Engineer: How does a small helical binder cover a site where aromatic and aliphatic side chains lie among charged ones? The target is a MerR family transcriptional regulator from Aquificota, possibly a single domain of it.

Target sequence: MSNWPLREETFLEEKRYKRIGEVSRITGLAPSVLRFWEREFPQLKPLKKGGQRLYSPQDIELIMKIKHLVYEKGFTLEGARKELFLLPRKRAVSLEIIHGLESIKDELQKIRELLEGEP

Starting minibinder, 69 residues: SEEIEDEITEEFVFYLIFSGVPADVLREIFSKASPELRRRMKYFIEEEAKKAPNARRVLRIIEEAERRQ

In silico complex, binder last:
Amino acid sequence: MSNWPLREETFLEEKRYKRIGEVSRITGLAPSVLRFWEREFPQLKPLKKGGQRLYSPQDIELIMKIKHLVYEKGFTLEGARKELFLLPRKRAVSLEIIHGLESIKDELQKIRELLEGEP
Amino acid sequence: SEEIEDEITEEFVFYLIFSGVPADVLREIFSKASPELRRRMKYFIEEEAKKAPNARRVLRIIEEAERRQ
């Protein structure tokens, strides 16, 4: 038996987990885009430890495949899901997206009124 | 707060960019936004347009609509 007293730490280093800032530098995607894609693609499952996201090499590879389709080939996120044979969004979330869009519209209207000085 | 409004605006913009929203819907959304909100949305669109063709599409649509006002 080899001595592996640091097996867990060595395993993580061999897996080459990276934080969101490093992934942003590698992929060229802003951290906000990365967080948005995490919500849009259930298959992106970075480990969450101590309030940090840890991306595996497999996560980064998937991000790069999606980026290629979306940024170089002009796919929508749904088109990229189909092209890569990914699982659909967990649910259509049409209701959640619709409610979020309605909430955003309400806030947009309030900002409009403030900035335009409407009575 | 202002940071929360920017986070919501940025996420909404990403939805507009990456989800294939039709041009007529984009024009309507931007026509209803105040000048200040349009500037904030355009900021995020312009940053993404440096990299994403889908964002360049959105930017072209809204800039063309602004010229026809």

Analyst: It has to fit the nonpolar surface without burying unpaired charges. Every structure and outcome here is a computer prediction, with no lab measurement behind it.

Engineer: Would E10H, in the binder's first helix, help or hurt the interaction?

Analyst: It is predicted to hurt. E10 hydrogen bonds to target S32, and with histidine the binder has no reliable placement. The ring may be unable to reproduce that bond. The starting design stays.

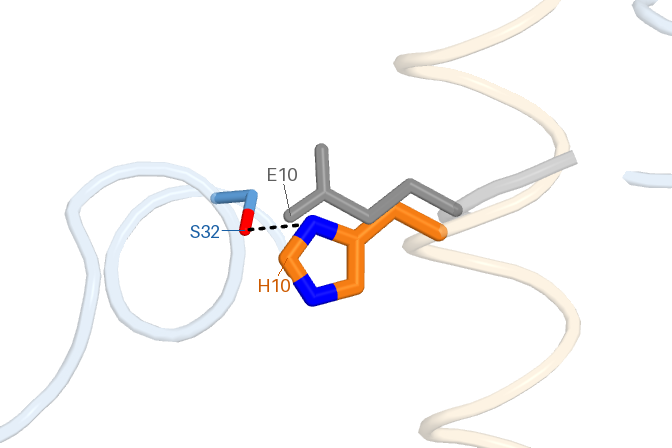
E10H near target S32, with the old side chain gray, the new one orange and the target residue blue. Each close-up shows one of several predicted models, with close polar atoms joined by dashes; a bond that most other predictions lack is treated as absent in the text.

Engineer: Is the design with S19N and L37Q a poorer binder than the start?

Analyst: No, it is predicted to be better. In the loop after helix 1, S19 only grazes target T76, whereas N19 packs against target L115. In helix 3, L37 rests on target L108, while Q37 meets target L101 and hydrogen bonds to S103. The binder shifts, bringing its I8 and F12 onto target I97 and its Y15 onto target F36. Both mutations carry forward, though neither can be credited alone.

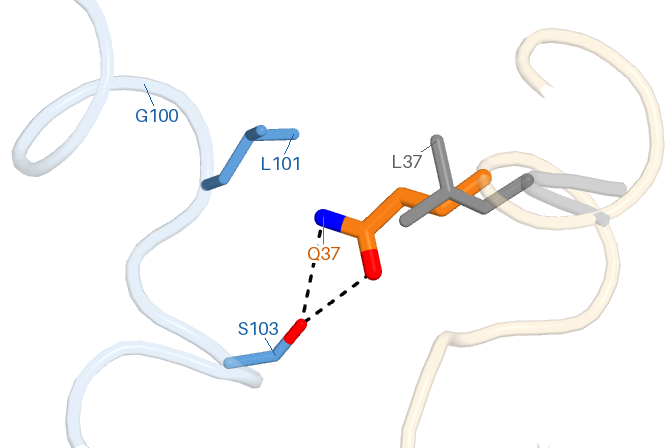
L37Q with target G100, L101 and S103, the old binder overlaid on the new pose.

Engineer: True or false: adding E28D makes the best design so far bind less tightly.

Analyst: True, as modelled. In helix 2, E28 packs against target E107 despite their like charges. The shorter aspartate loses the packing but stays near that charge, which probably leaves repulsion without compensation.

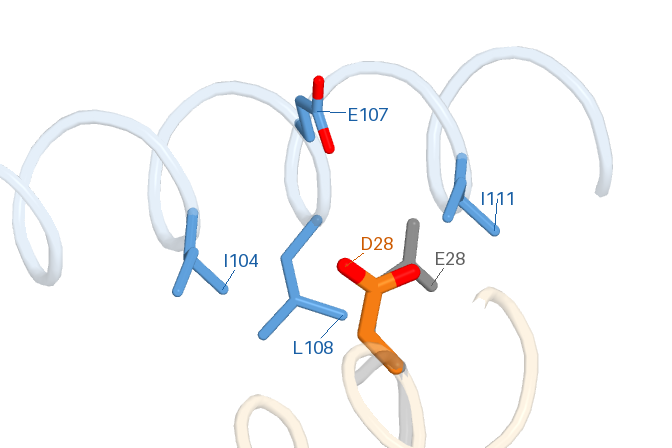
E28D with target I104, E107, L108 and I111, the old binder overlaid on the new pose.

Engineer: N19I: good idea or bad idea for binding?

Analyst: Bad idea; predicted binding drops sharply. N19 lies against target L115, but the isoleucine design finds no dependable arrangement. Serine and asparagine both suit turns, so a beta-branched, nonpolar residue may distort this loop.

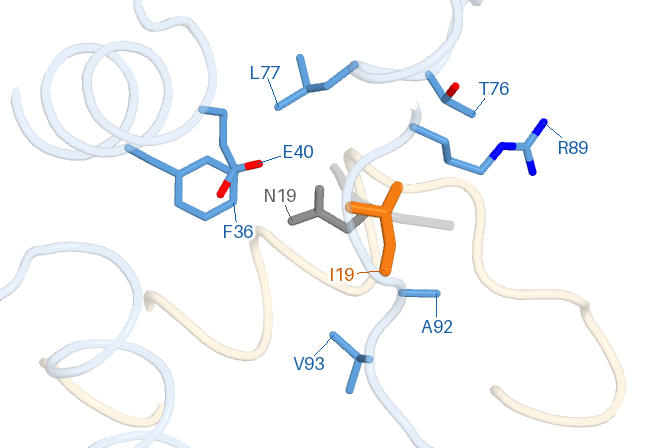
N19I among target residues including F36, T76, L77 and V93.

Engineer: Would P53A help or hurt?

Analyst: It hurts badly in the prediction. P53 sits at the start of helix 4 against target Y71, and with alanine the complex becomes uncertain. Proline plausibly offers both a rigid backbone and a ring for the tyrosine to lean on.

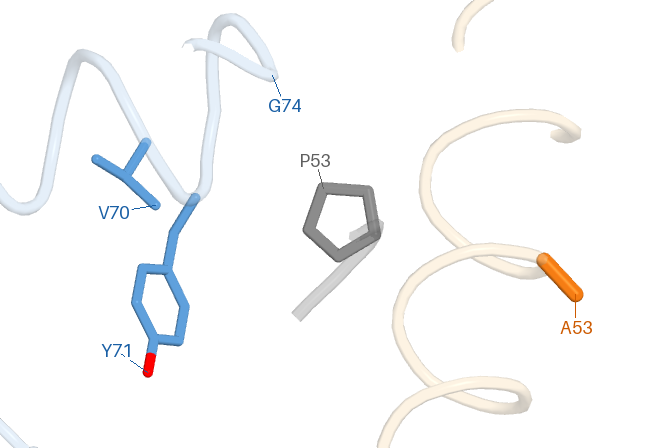
P53A overlaid on the earlier pose, with target V70, Y71 and G74.

Engineer: Is the G20F design a poorer binder than the best so far?

Analyst: Yes, far poorer by prediction. G20 only brushes target T76, and the phenylalanine design cannot be placed with confidence. The loop may need glycine's backbone freedom, or lack room for a ring.

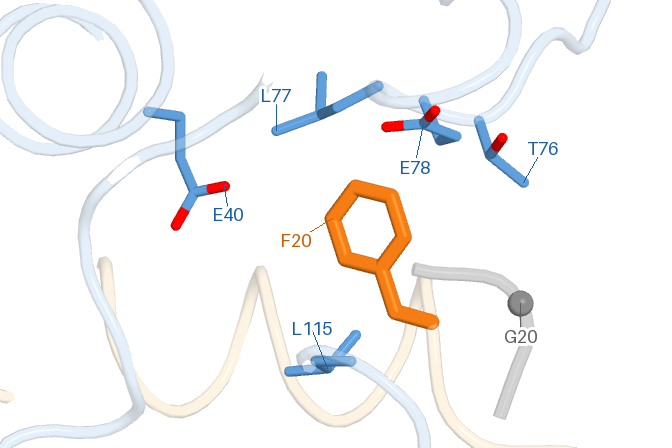
G20F overlaid on the earlier pose, near target T76, L77 and E78.

Engineer: True or false: F14E with N19P binds less tightly.

Analyst: True; computed binding is much weaker. Binder F14 covers target S32, V33 and F36, and binder N19 touches target L115. With both replaced, no convincing complex emerges. A charge on that largely nonpolar patch could be responsible, as could a stiffened loop.

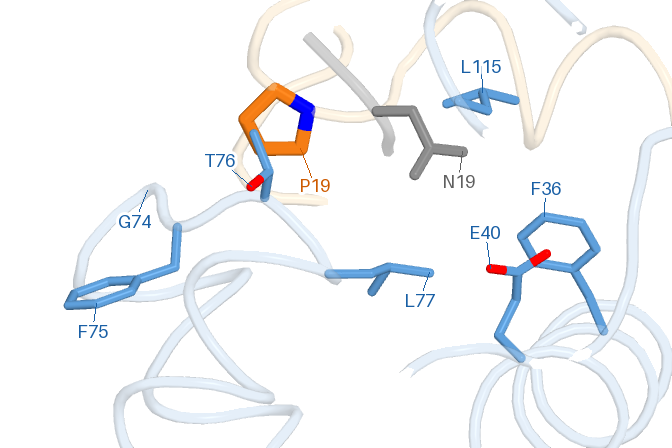
N19P overlaid on the earlier pose, near target F36, T76, L77 and L115.

Engineer: Is E10D a good or bad idea?

Analyst: Bad; expected binding falls steeply. The hydrogen bond to target S32 dwindles to a marginal touch, and binder F12 leaves target I97. Aspartate keeps the charge, so this and the histidine result suggest that glutamate's reach and geometry matter.

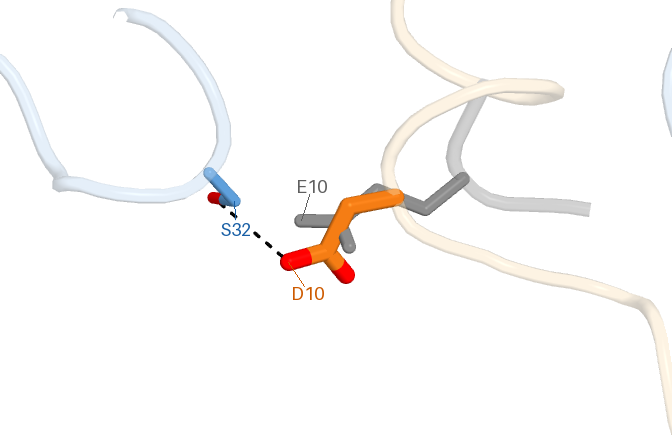
E10D beside target S32.

Engineer: Would K32M, in helix 2, help or hurt?

Analyst: Hurt, according to the model. K32 forms a salt bridge with target E107. Methionine packs against target E107, K110 and I111 but cannot pair charges. Binder I8, F12 and Y15 also lose packing, and binder E11 approaches the like-charged target E96. The added nonpolar contact apparently does not cover those costs.

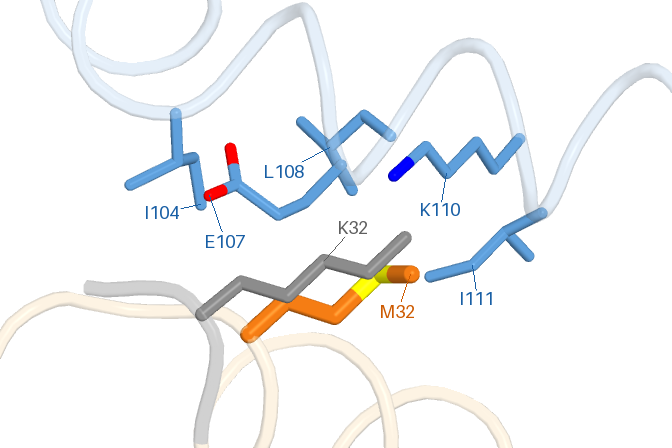
K32M with target I104, E107, L108, K110 and I111.

Engineer: Does E11L with A33D make a poorer binder?

Analyst: No, a roughly equivalent one in the prediction. L11 keeps contact with target F36 and trades target I97 for L101, but loses the salt bridge to target R39. Loop residue A33 hardly reaches target I104, while D33 pairs with target K105 close to the acidic E102 and D106. The binder shifts: its E5 pairs with target R112, and its I8 and F12 leave target I97. Gains and losses seem to cancel, and neither mutation is kept.

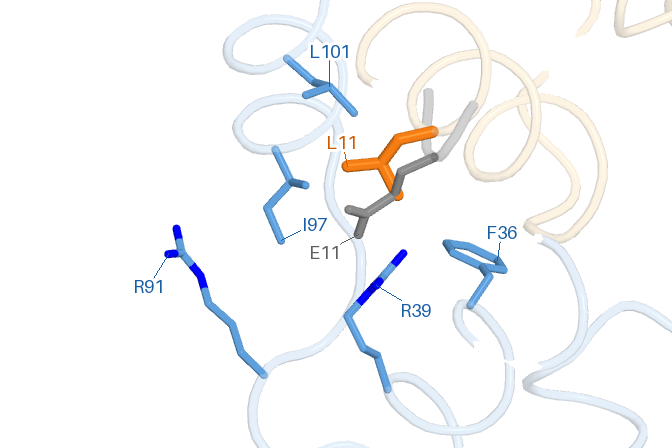
E11L with target F36, R39, R91, I97 and L101.

Engineer: True or false: A52L binds less tightly than the best design so far.

Analyst: False; it is predicted to bind more tightly. From the loop before helix 4, alanine touches only target Y71, while leucine also reaches V70. Binder F18 gains contact with target W37, although binder E48 loses its hydrogen bond to target Y71. Fuller coverage of this nonpolar patch likely outweighs the losses. A52L joins S19N and L37Q.

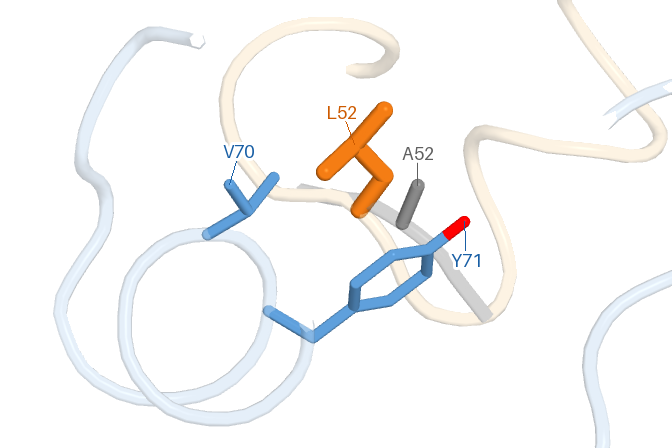
A52L beside target V70 and Y71.

Engineer: F12L with L52V: good idea or bad?

Analyst: Bad; modelled affinity drops a long way. In helix 1, F12 spans target I97, L101, I104, L108 and I111, whereas leucine merely skims I97 and L101. V52 keeps target Y71 but loses V70. Both side chains shrink and shed packing, so either could contribute.

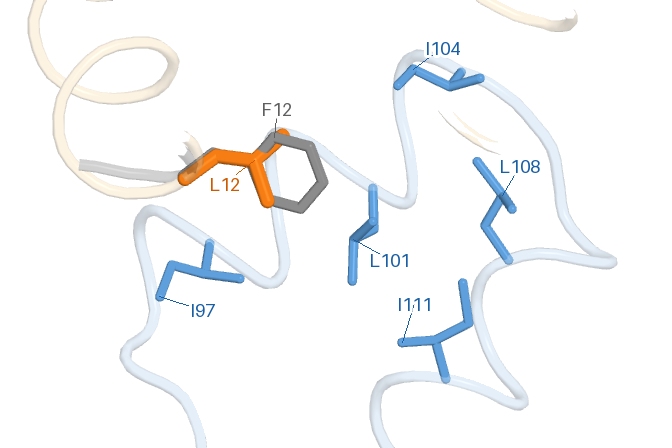
F12L with target I97, L101, I104, L108 and I111.

Engineer: Would F18I help or hurt?

Analyst: It is predicted to hurt severely. At the end of helix 1, F18 nestles among target V33, F36, W37, V70, Y71 and L77, and its backbone hydrogen bonds to that of L77. Isoleucine yields no trustworthy pose. The pocket probably needs the size and flat face of an aromatic ring.

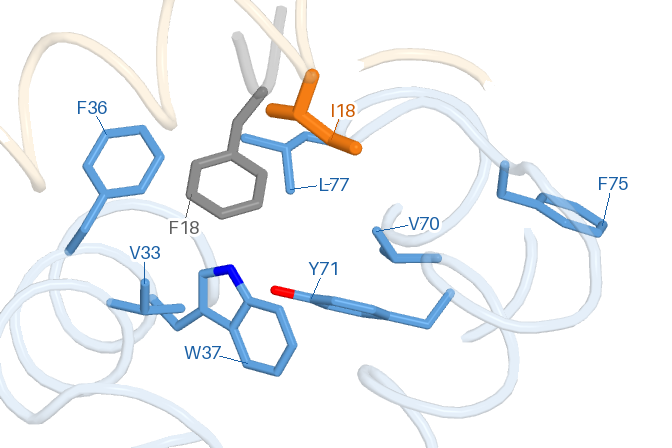
F18I among target residues including V33, F36, W37, V70, Y71 and L77.

Engineer: Is the design with F12M and K32Y a poorer binder?

Analyst: Yes, poorer as computed. M12 touches target G100, L101 and I104, giving up I97, L108 and I111. Y32 lies against target K105 and L108, without the salt bridge to E107. Binder Q37 also loses its hydrogen bond to target S103. These losses echo earlier ones at both positions, but their shares cannot be separated.

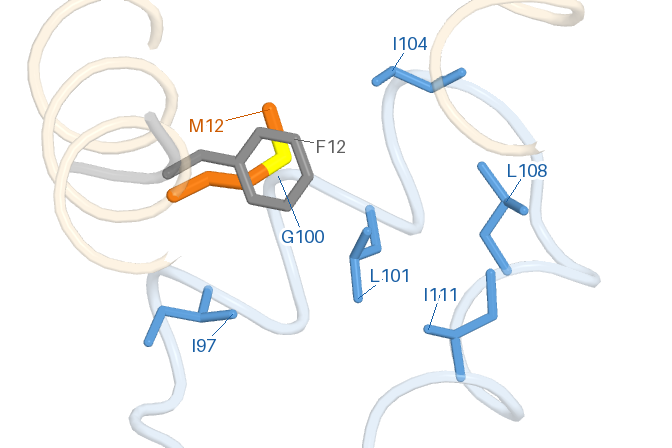
F12M with target I97, G100, L101, I104, L108 and I111.

Engineer: True or false: Y15L binds less tightly.

Analyst: False; predicted binding is tighter. In helix 1, Y15 contacts target F36, A92, V93, I97 and L115, while leucine contacts target F36 and E96. The binder resettles, placing its F12 on target G100, its L16 on target I97 and its N19 on target V93, while its I8 and E11 lose some packing. Leucine's own contacts do not explain the gain; perhaps the smaller residue lets the helix seat better. Y15L is kept.

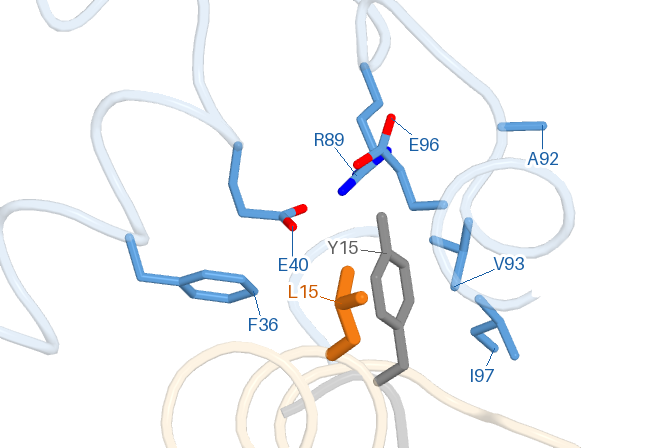
Y15L among target residues including F36, A92, V93, E96 and I97.

Engineer: E11L with V25A: good or bad for binding?

Analyst: Bad; predicted binding falls heavily. Binder E11 pairs with target R39, and V25 in helix 2 rests against target L114 and L115. The mutated binder has no reliable placement. E11L appears in an earlier neutral design, which casts suspicion on V25A, but the accompanying mutations differ, so the cause stays open.

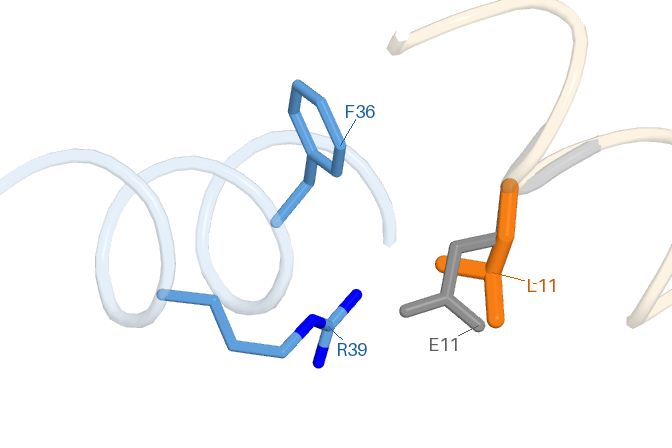
E11L overlaid on the earlier pose, with target F36 and R39.

Engineer: Which design is best overall?

Analyst: The one carrying Y15L, S19N, L37Q and A52L. It is predicted to bind far better than the start, with a confidently modelled interface.

Its sequence: SEEIEDEITEEFVFLLIFNGVPADVLREIFSKASPEQRRRMKYFIEEEAKKLPNARRVLRIIEEAERRQ

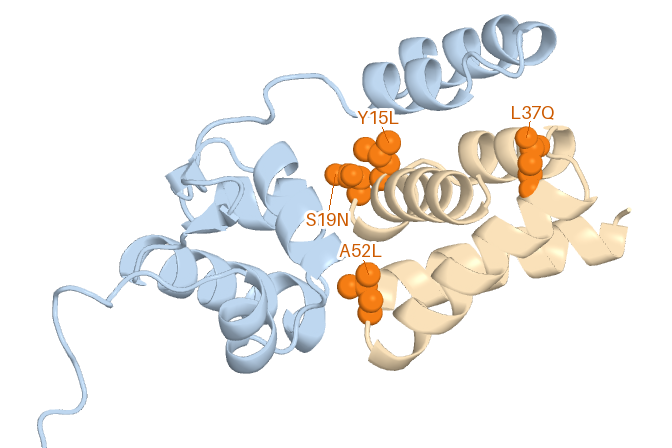
The whole final complex, target pale blue and binder pale orange, with side chains that differ from the start as orange spheres.

Engineer: What does this target want from a binder?

Analyst: The predictions favor aromatic anchors on helix 1: F18 in the pocket around target W37 and L77, F14 on target V33 and F36, and F12 on target I97 and L101. They favor leucine at binder position 15, L52 and P53 against target Y71, and nonpolar cover of target L114 and L115, supplied by binder V25.

Among polar residues, they favor full-length glutamates at binder positions 10 and 28 and lysine at 32 near target E107. The best design also retains binder E11 paired with target R39. They disfavor shrinking the aromatic anchors, shortening those glutamates, removing the charge at 32, or putting bulky nonpolar residues in place of the binder's N19 and G20.